How does a protein grip a surface where greasy side chains sit right beside acidic ones? It has to cover the hydrocarbon without cutting the carboxylates off from water or from a polar partner. That is the problem posed by a largely helical site on our target, D-alanine--poly(phosphoribitol) ligase subunit 2 from Bacteroidota.

Here is the target: MEIKDFLKNEIKNLSFREVDDNESIIKSKLLDSISTVELIVAIEEYIGKKIPQHLIVEENFDTIENIVETIKKVEP

And here is the starting binder, a nanobody of 116 residues: EVQLVESGGGLVQPGRSLTLSCAASGFLSDIDVVGWYRQAPGKQRELVAAIEDDKTRYADSVKGRFTISRDNAKNSIYLQMNSLRPEDTALYYCAAFPYKPLQLYWGQGTQVTVSS

A model of the two together, with the target as the first chain:
């Protein structure tokens, strides 16, 4: 599976920085609000499913590892 | 919860203009990011324009032709589309993205078809 590579590429395109799997991207303000929304939309397009609103919270998207765990809750 | 209703789509000839409107329920001033996305058949949904306060972002393909604006007093979001091209044909979605808590709200979409 290429999910972590996909995420690293999207974050690099949005922020012009490479990040580690546990590096903060939202709380650190590496991504601004518009870029954060674009990342979430890109994730939904990648997985082919909408992420339920109750899972769309900052702590679920603040690192690559957080996002991977969140996606597992969407994809049984 | 925020509900979004788009209007203003239709069939137009290339080179013409359209203004899309989006009526939001509740107070738009409480929403950090608002924008327009579009999706053509068989393609991924793409950002067209977004606005947060005075900061705007446009897709490269629409820069100089499209203008996003918001009117918080009228709870409305607008997209002025000038010099329309056949490749602008898509379902256009109004979107609202409050940042705290982060949530995504989408409208139903309004169809824009640019064809001679």
């Amino acid at each position: 599976m290429e999910i972590k590579d996909f995420l690293k590429n999207e974050i690099k395109n949005l922020s012009f920085r490479e990040v580690d799997d546990n590096e903060s991207i939202i709380k650190s303000k590496l991504l601004d609000s518009i870029s954060t929304v674009e990342l979430i939309v890109a994730i939904e397009e990648y997985i082919g499913k909408k992420i339920p609103q109750h899972l769309i919270v900052e702590e679920n998207f603040d690192t690559i590892e957080n996002i991977v765990e969140t996606i597992k809750k969407v994809e049984p | 919860e925020v509900q979004l209703v788009e209007s203003g789509g239709g069939l137009v000839q290339p080179g013409r203009s359209l203004t899309l409107s989006c009526a939001a329920s509740g107070f738009l001033s409480d929403i950090d990011v608002v924008g327009w996305y579009r999706q053509a058949p068989g393609k991924q949904r793409e950002l067209v324009a977004a606005i947060e306060d005075d900061k705007t972002r446009y897709a490269d393909s629409v820069k100089g032709r499209f203008t996003i604006s918001r009117d918080n007093a009228k709870n409305s979001i607008y997209l002025q589309m000038n010099s329309l091209r056949p490749e602008d044909t898509a379902l256009y979605y109004c979107a609202a993205f409050p940042y705290k808590p982060l949530q995504l709200y989408w409208g139903q979409g309004t169809q824009v078809t640019v064809s001679s």

Nothing here is measured in a lab: every structure and every effect comes from a computed prediction. Residues are numbered sequentially along each chain, without an antibody numbering scheme.

At the start, the binder's CDR1 and CDR2 face the target around D32, S33 and I34, its framework meets target E38 and V41, and its CDR3 reaches across to target Q53 and I56. Each variant changes the best binder so far, which we call the parent, and is compared with it.

We begin with R57M in CDR2 and L104N in CDR3. R57 forms salt bridges with target D32 and E38 and also touches I34 and S35, while L104 makes a backbone hydrogen bond with target Q53. In terms of binding, the pair presumably makes the binder far inferior to the parent. No reliable bound arrangement emerges, so we have no new contacts to read. Losing the charge may matter, but we cannot separate the changes.

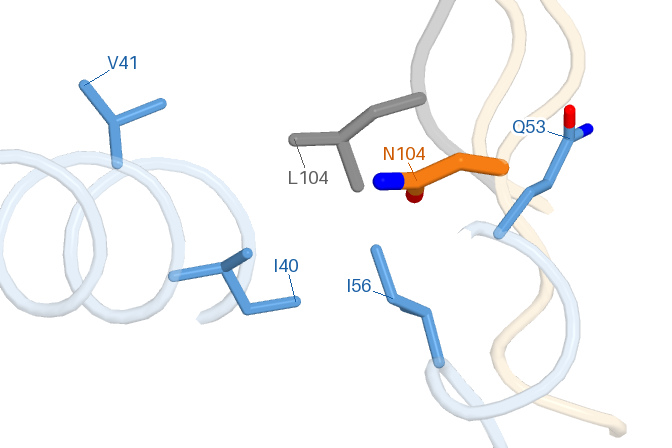
L104N, with the old side chain in gray, the new one in orange, and target I40, V41, Q53 and I56 in blue. Only one of the repeated predictions is pictured each time, with dashes for its possible hydrogen bonds; the text follows the consensus of the predictions, so the two can differ.

Next is E52N in CDR2, where the glutamate hydrogen-bonds to target S33. This variant is predicted to perform better than the parent, and we carry it forward. Asparagine keeps the bond and adds contact with target I34, and the binder's own D32 now bonds to target S33. A neutral amide probably sits more comfortably than a carboxylate near the target's acidic D32.

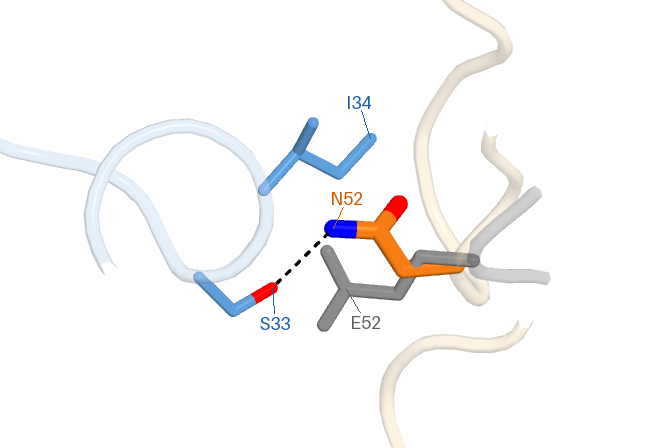
E52N, with target S33 and I34.

Now take V33L in CDR1 together with N52D. V33 rests against target S33, I34 and V37, and N52 meets target S33 and I34. Relative to the parent, predicted binding deteriorates. Both new residues keep those contacts, but binder D32 loses its bond to target S33, and binder K55 its salt bridge. The returning negative charge is a plausible cause, though leucine may contribute.

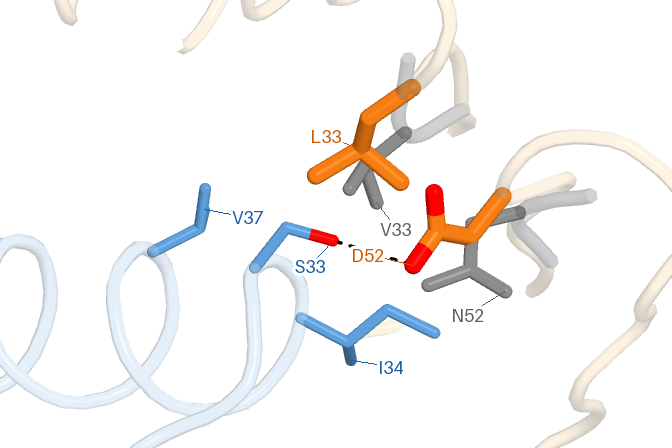
V33L and N52D, with target S33, I34 and V37.

In CDR3, L102V shortens a leucine that lies against target I56 and V57. The computed strength of binding shrinks. Valine retains I56 but not V57, which suggests that this position needs reach as well as hydrophobicity.

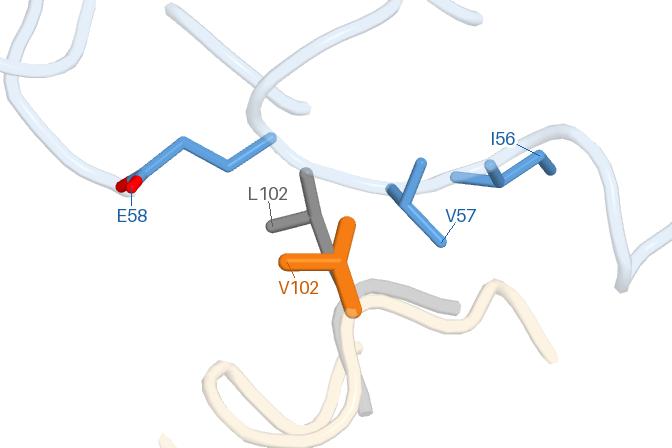
L102V, with target I56, V57 and E58.

What about N52E with F97L? N52 bonds to target S33 and touches I34, while F97 in CDR3 covers target T36, V37 and I40. Given these changes, the model expects diminished binding. Leucine holds only V37, and the glutamate lands near the like charge of target D32. Repulsion would fit our earlier comparison at position 52, but leucine's share is unknown.

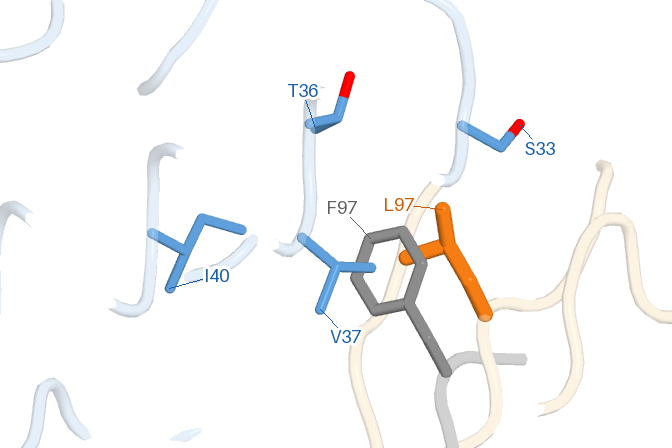
F97L, with target S33, T36, V37 and I40.

L102M and L104M put methionines into CDR3. In the parent, L102 contacts target I56 and V57, and L104 only grazes target V37, I40, V41 and Q53. With both applied, binding is presumably maintained, and the parent stays. M102 adds target E58, while M104 settles against target I40 and makes a backbone bond with Q53. Flexible, nonpolar replacements seem tolerated, though their added contacts bring no clear benefit.

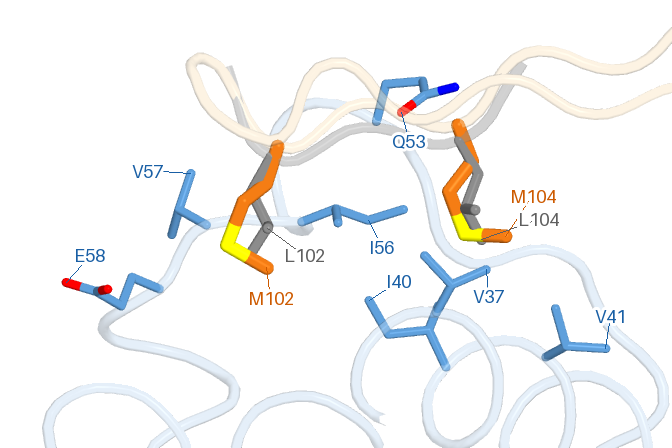
L102M and L104M, with target V37, I40, V41, Q53, I56, V57 and E58.

Back in CDR2, K55R replaces a lysine that pairs with target D32 and leans on I34. As a binder, this variant is predicted to be far superior to the parent, and it takes over. Arginine keeps both contacts and hydrogen-bonds to target S35, while binder R57 gives up target D32 and S35. The broad guanidinium group probably serves the acid and the hydroxyl together better than lysine's amine can.

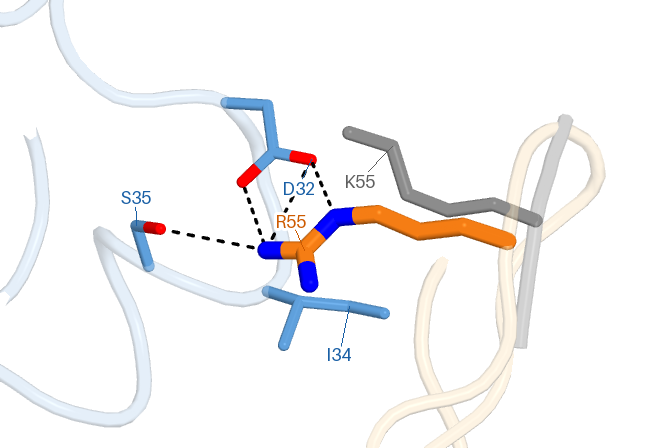
K55R, with target D32, I34 and S35.

Consider D32Y in CDR1 with Y105T in CDR3. Binder D32 hydrogen-bonds to target S33, and Y105 has no consistent partner on the target. In the prediction, this variant performs far worse than the parent. The new tyrosine touches S33 without bonding to it, and threonine just brushes target Q53. We may suspect the missing hydrogen bond, although either change could be responsible.

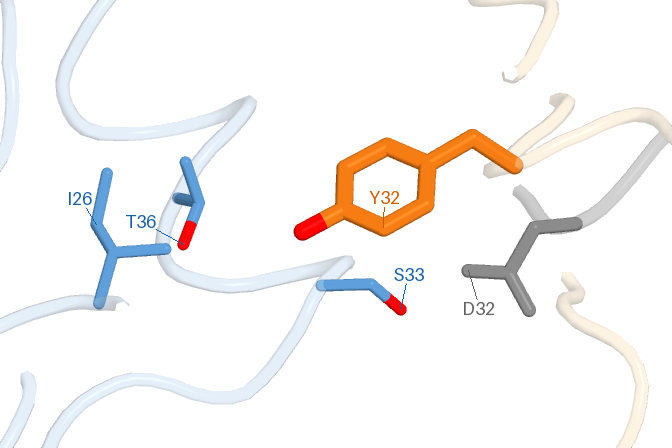
Binder D32Y, with target I26, S33 and T36.

D32A alters that same binder aspartate alone, removing the carboxylate that bonds to target S33. Modelled binding deteriorates sharply relative to the parent. Alanine hardly reaches S33, and CDR3 loses contacts with target T36 and E58. Since neither a large nor a small replacement preserves the bond, the aspartate's hydrogen bonding is probably what counts.

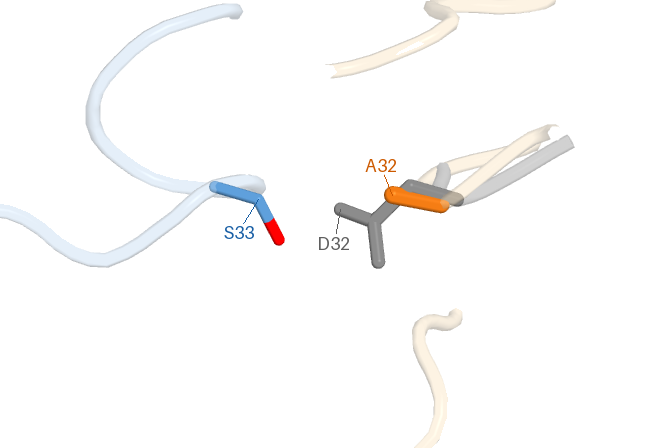
Binder D32A, with target S33.

Now we combine V33M with Y99L in CDR3. The valine touches target S33 and I34, and the tyrosine target S33 and T36. For this variant, the expected strength of binding shrinks. Methionine extends to target V37, but leucine lets go of T36, and framework R45 parts from target E45. Those losses may outweigh the gain, though neither change is isolated.

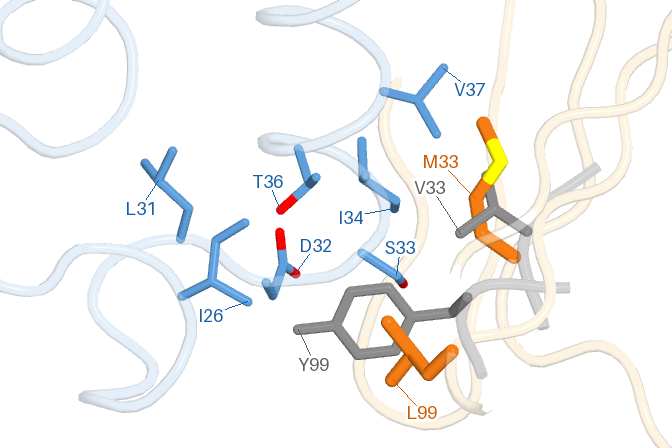
V33M and Y99L, with target I26, L31, D32, S33, I34, T36 and V37.

R55F and Y99E come together. R55 engages target D32, I34 and S35, while Y99 lies on target S33 and T36. Here the model expects greatly diminished binding. Phenylalanine touches D32 and I34 without the polar bonds, and glutamate finds no lasting contact. Binder R57 resumes its bonds to target D32 and S35, apparently not enough to compensate. Removing a positive charge and adding a negative one likely suits this acidic surface poorly.

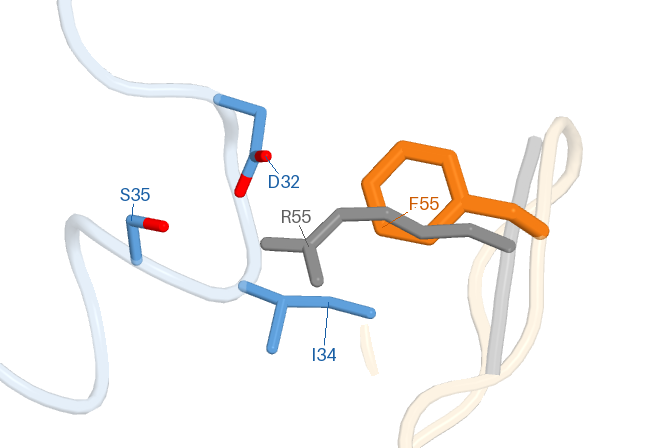
R55F, with target D32, I34 and S35.

L102G removes the side chain that, in this parent, spans target I56, V57 and E58. With it applied, binding is presumably much reduced. Glycine scarcely meets I56, and nearby binder residues F97 and Y99 lose contacts too. As with valine, the likely cost is nonpolar reach, perhaps compounded by a floppier CDR3.

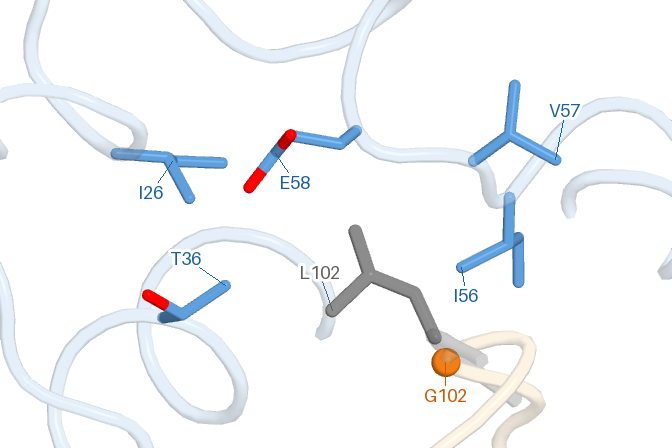
L102G, with target I26, T36, I56, V57 and E58.

Further along CDR3, L104Y replaces a leucine that makes a backbone hydrogen bond with target Q53. The change is predicted to leave the binder far inferior to the parent. Tyrosine reaches target I40 and hydrogen-bonds to E44, but the Q53 bond disappears, as does binder R45's hold on target E45. The rigid ring may win its contacts by displacing its neighbors.

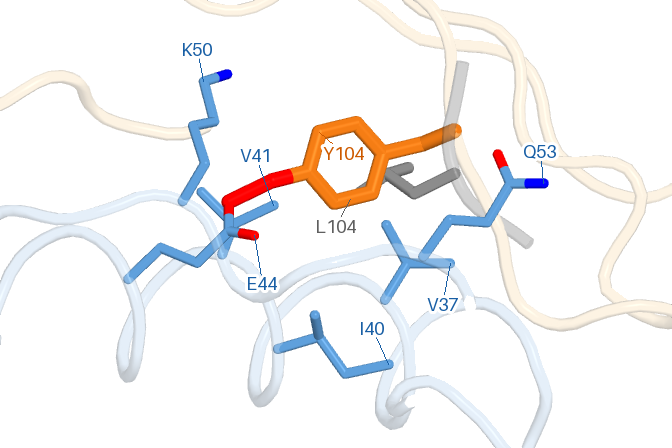
L104Y, with target V37, I40, V41, E44, K50 and Q53.

R57K exchanges one positive residue for another in CDR2, where arginine now touches target I34 and pairs with E38. The variant is computed to perform on par with the parent, which we keep. Lysine reproduces the same contacts, so either cation seems to serve.

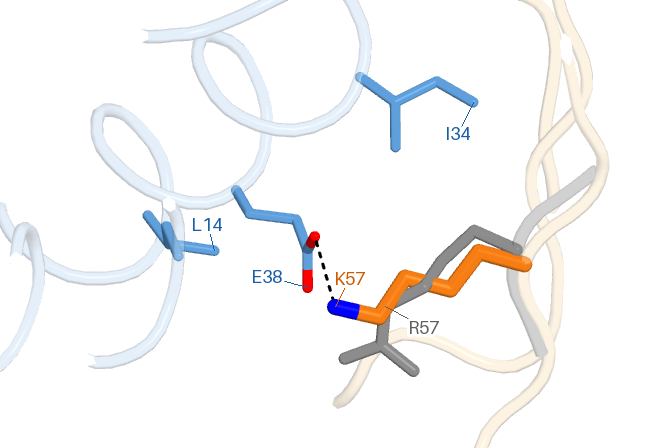
R57K, with target L14, I34 and E38.

V33M appears again, this time with Q103A in CDR3. V33 contacts target S33 and I34, and Q103 only skims target Q53. Predicted binding improves, and both changes go into the new parent. Methionine adds target V37, while alanine lightly brushes target Q53 and I56. Binder Y37 and N52 gain hydrogen bonds to target E38 and D32, respectively. Fuller coverage of the helix may help, but these gains also appeared alongside Y99L, so methionine cannot take sole credit.

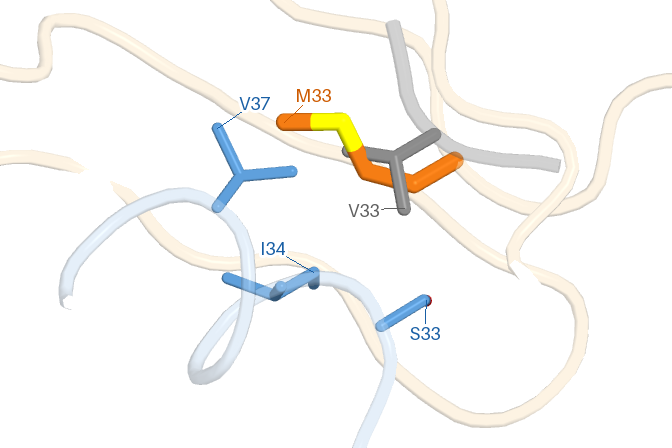
V33M, with target S33, I34 and V37.

A103R puts a long, charged side chain where alanine makes glancing contact with target Q53 and I56. The modelled strength of binding shrinks. Arginine lies against Q53 and no other contact is lost, so the contacts do not explain this result.

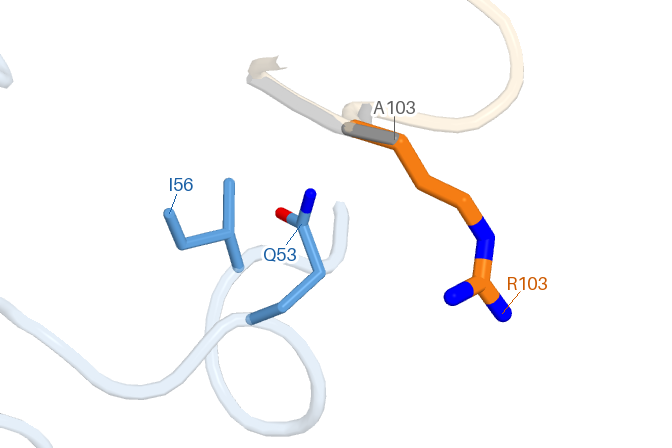
A103R, with target Q53 and I56.

M33E replaces the methionine lying across target S33, I34 and V37. Given this change, the model expects weaker binding. Glutamate loses V37, and binder Y37 no longer bonds to target E38. A carboxylate is probably a poor cover for a hydrophobic patch flanked by acids.

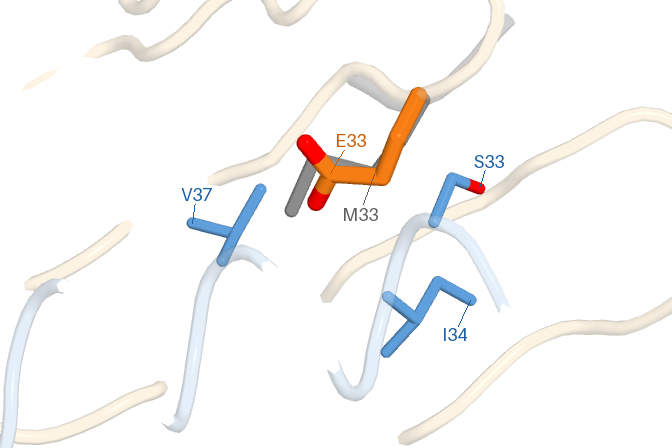
M33E, with target S33, I34 and V37.

Now pair R57K with F97L. In this parent, R57 forms a salt bridge with target E38, and F97 touches target S33, T36, V37 and I40. With both applied, binding is presumably enhanced, and this becomes the parent. Lysine keeps the bridge and nestles against target I34 and E38, leucine releases I40, and binder L104 gains target I56. R57K alone made little difference earlier, hinting that the smaller leucine helps CDR3 settle. But the parent differs, and F97L fared worse alongside N52E, so context may matter.

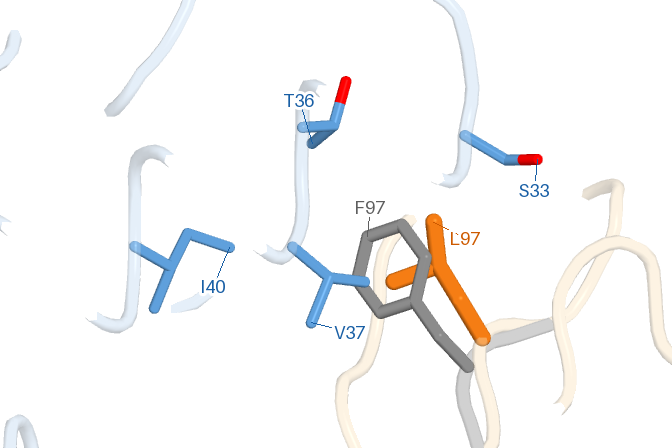
F97L, with target S33, T36, V37 and I40.

R55G strips away the CDR2 side chain that pairs with target D32, touches I34 and bonds to S35. In predicted binding, this variant is inferior to the parent. Glycine retains only a faint touch on I34, and binder D54 now sits near target D32. An attraction has probably given way to a repulsion.

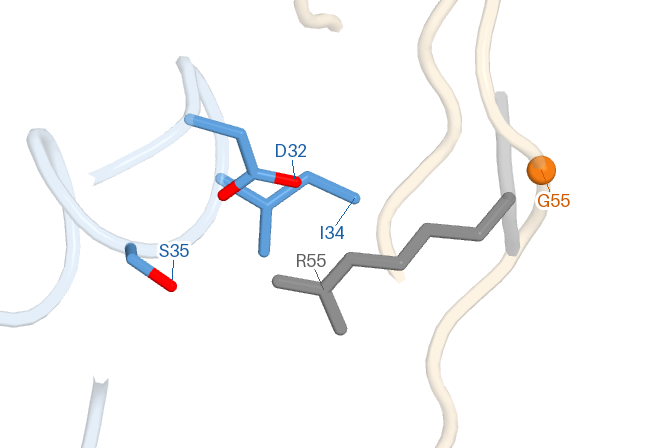
R55G, with target D32, I34 and S35.

Our best design therefore carries V33M, E52N, K55R, R57K, F97L and Q103A. Its interface is modelled with confidence, and it is predicted to bind far better than the starting nanobody.

Here is its sequence: EVQLVESGGGLVQPGRSLTLSCAASGFLSDIDMVGWYRQAPGKQRELVAAINDDRTKYADSVKGRFTISRDNAKNSIYLQMNSLRPEDTALYYCAALPYKPLALYWGQGTQVTVSS

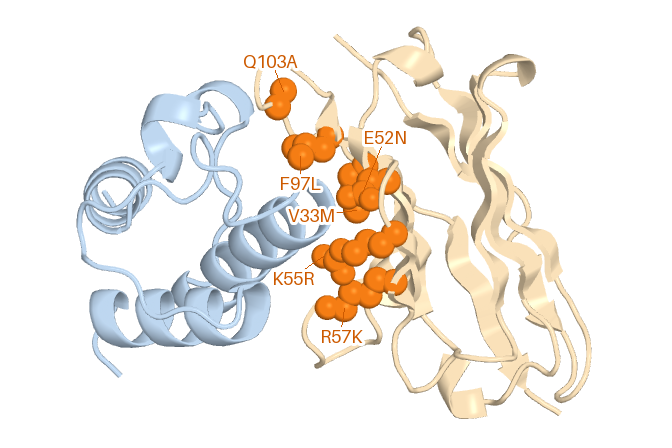
The final complex, with the target in pale blue, the binder in pale orange, and side chains that differ from the start as orange spheres.

So what does this target want? Along its acidic edge, the predictions favor arginine at binder position 55 for target D32 and S35, and lysine or arginine at 57 for target E38. Around target S33, they favor a neutral asparagine at 52 and the binder's D32, an acid that seems to earn its place through a hydrogen bond.

Over the hydrophobic surface, they favor nonpolar side chains of suitable length. Binder M33 and L97, each adopted alongside another change, cover the helix around target V37. Leucine, or perhaps methionine, suits binder position 102 against target I56 and V57, and 104 near target I40 and Q53. The things to avoid, by these predictions, are acids at binder positions 33 and 52, losing the aspartate at 32 or the positive charge at 55, shortening 102, arginine at 103, and a bulky tyrosine at 104.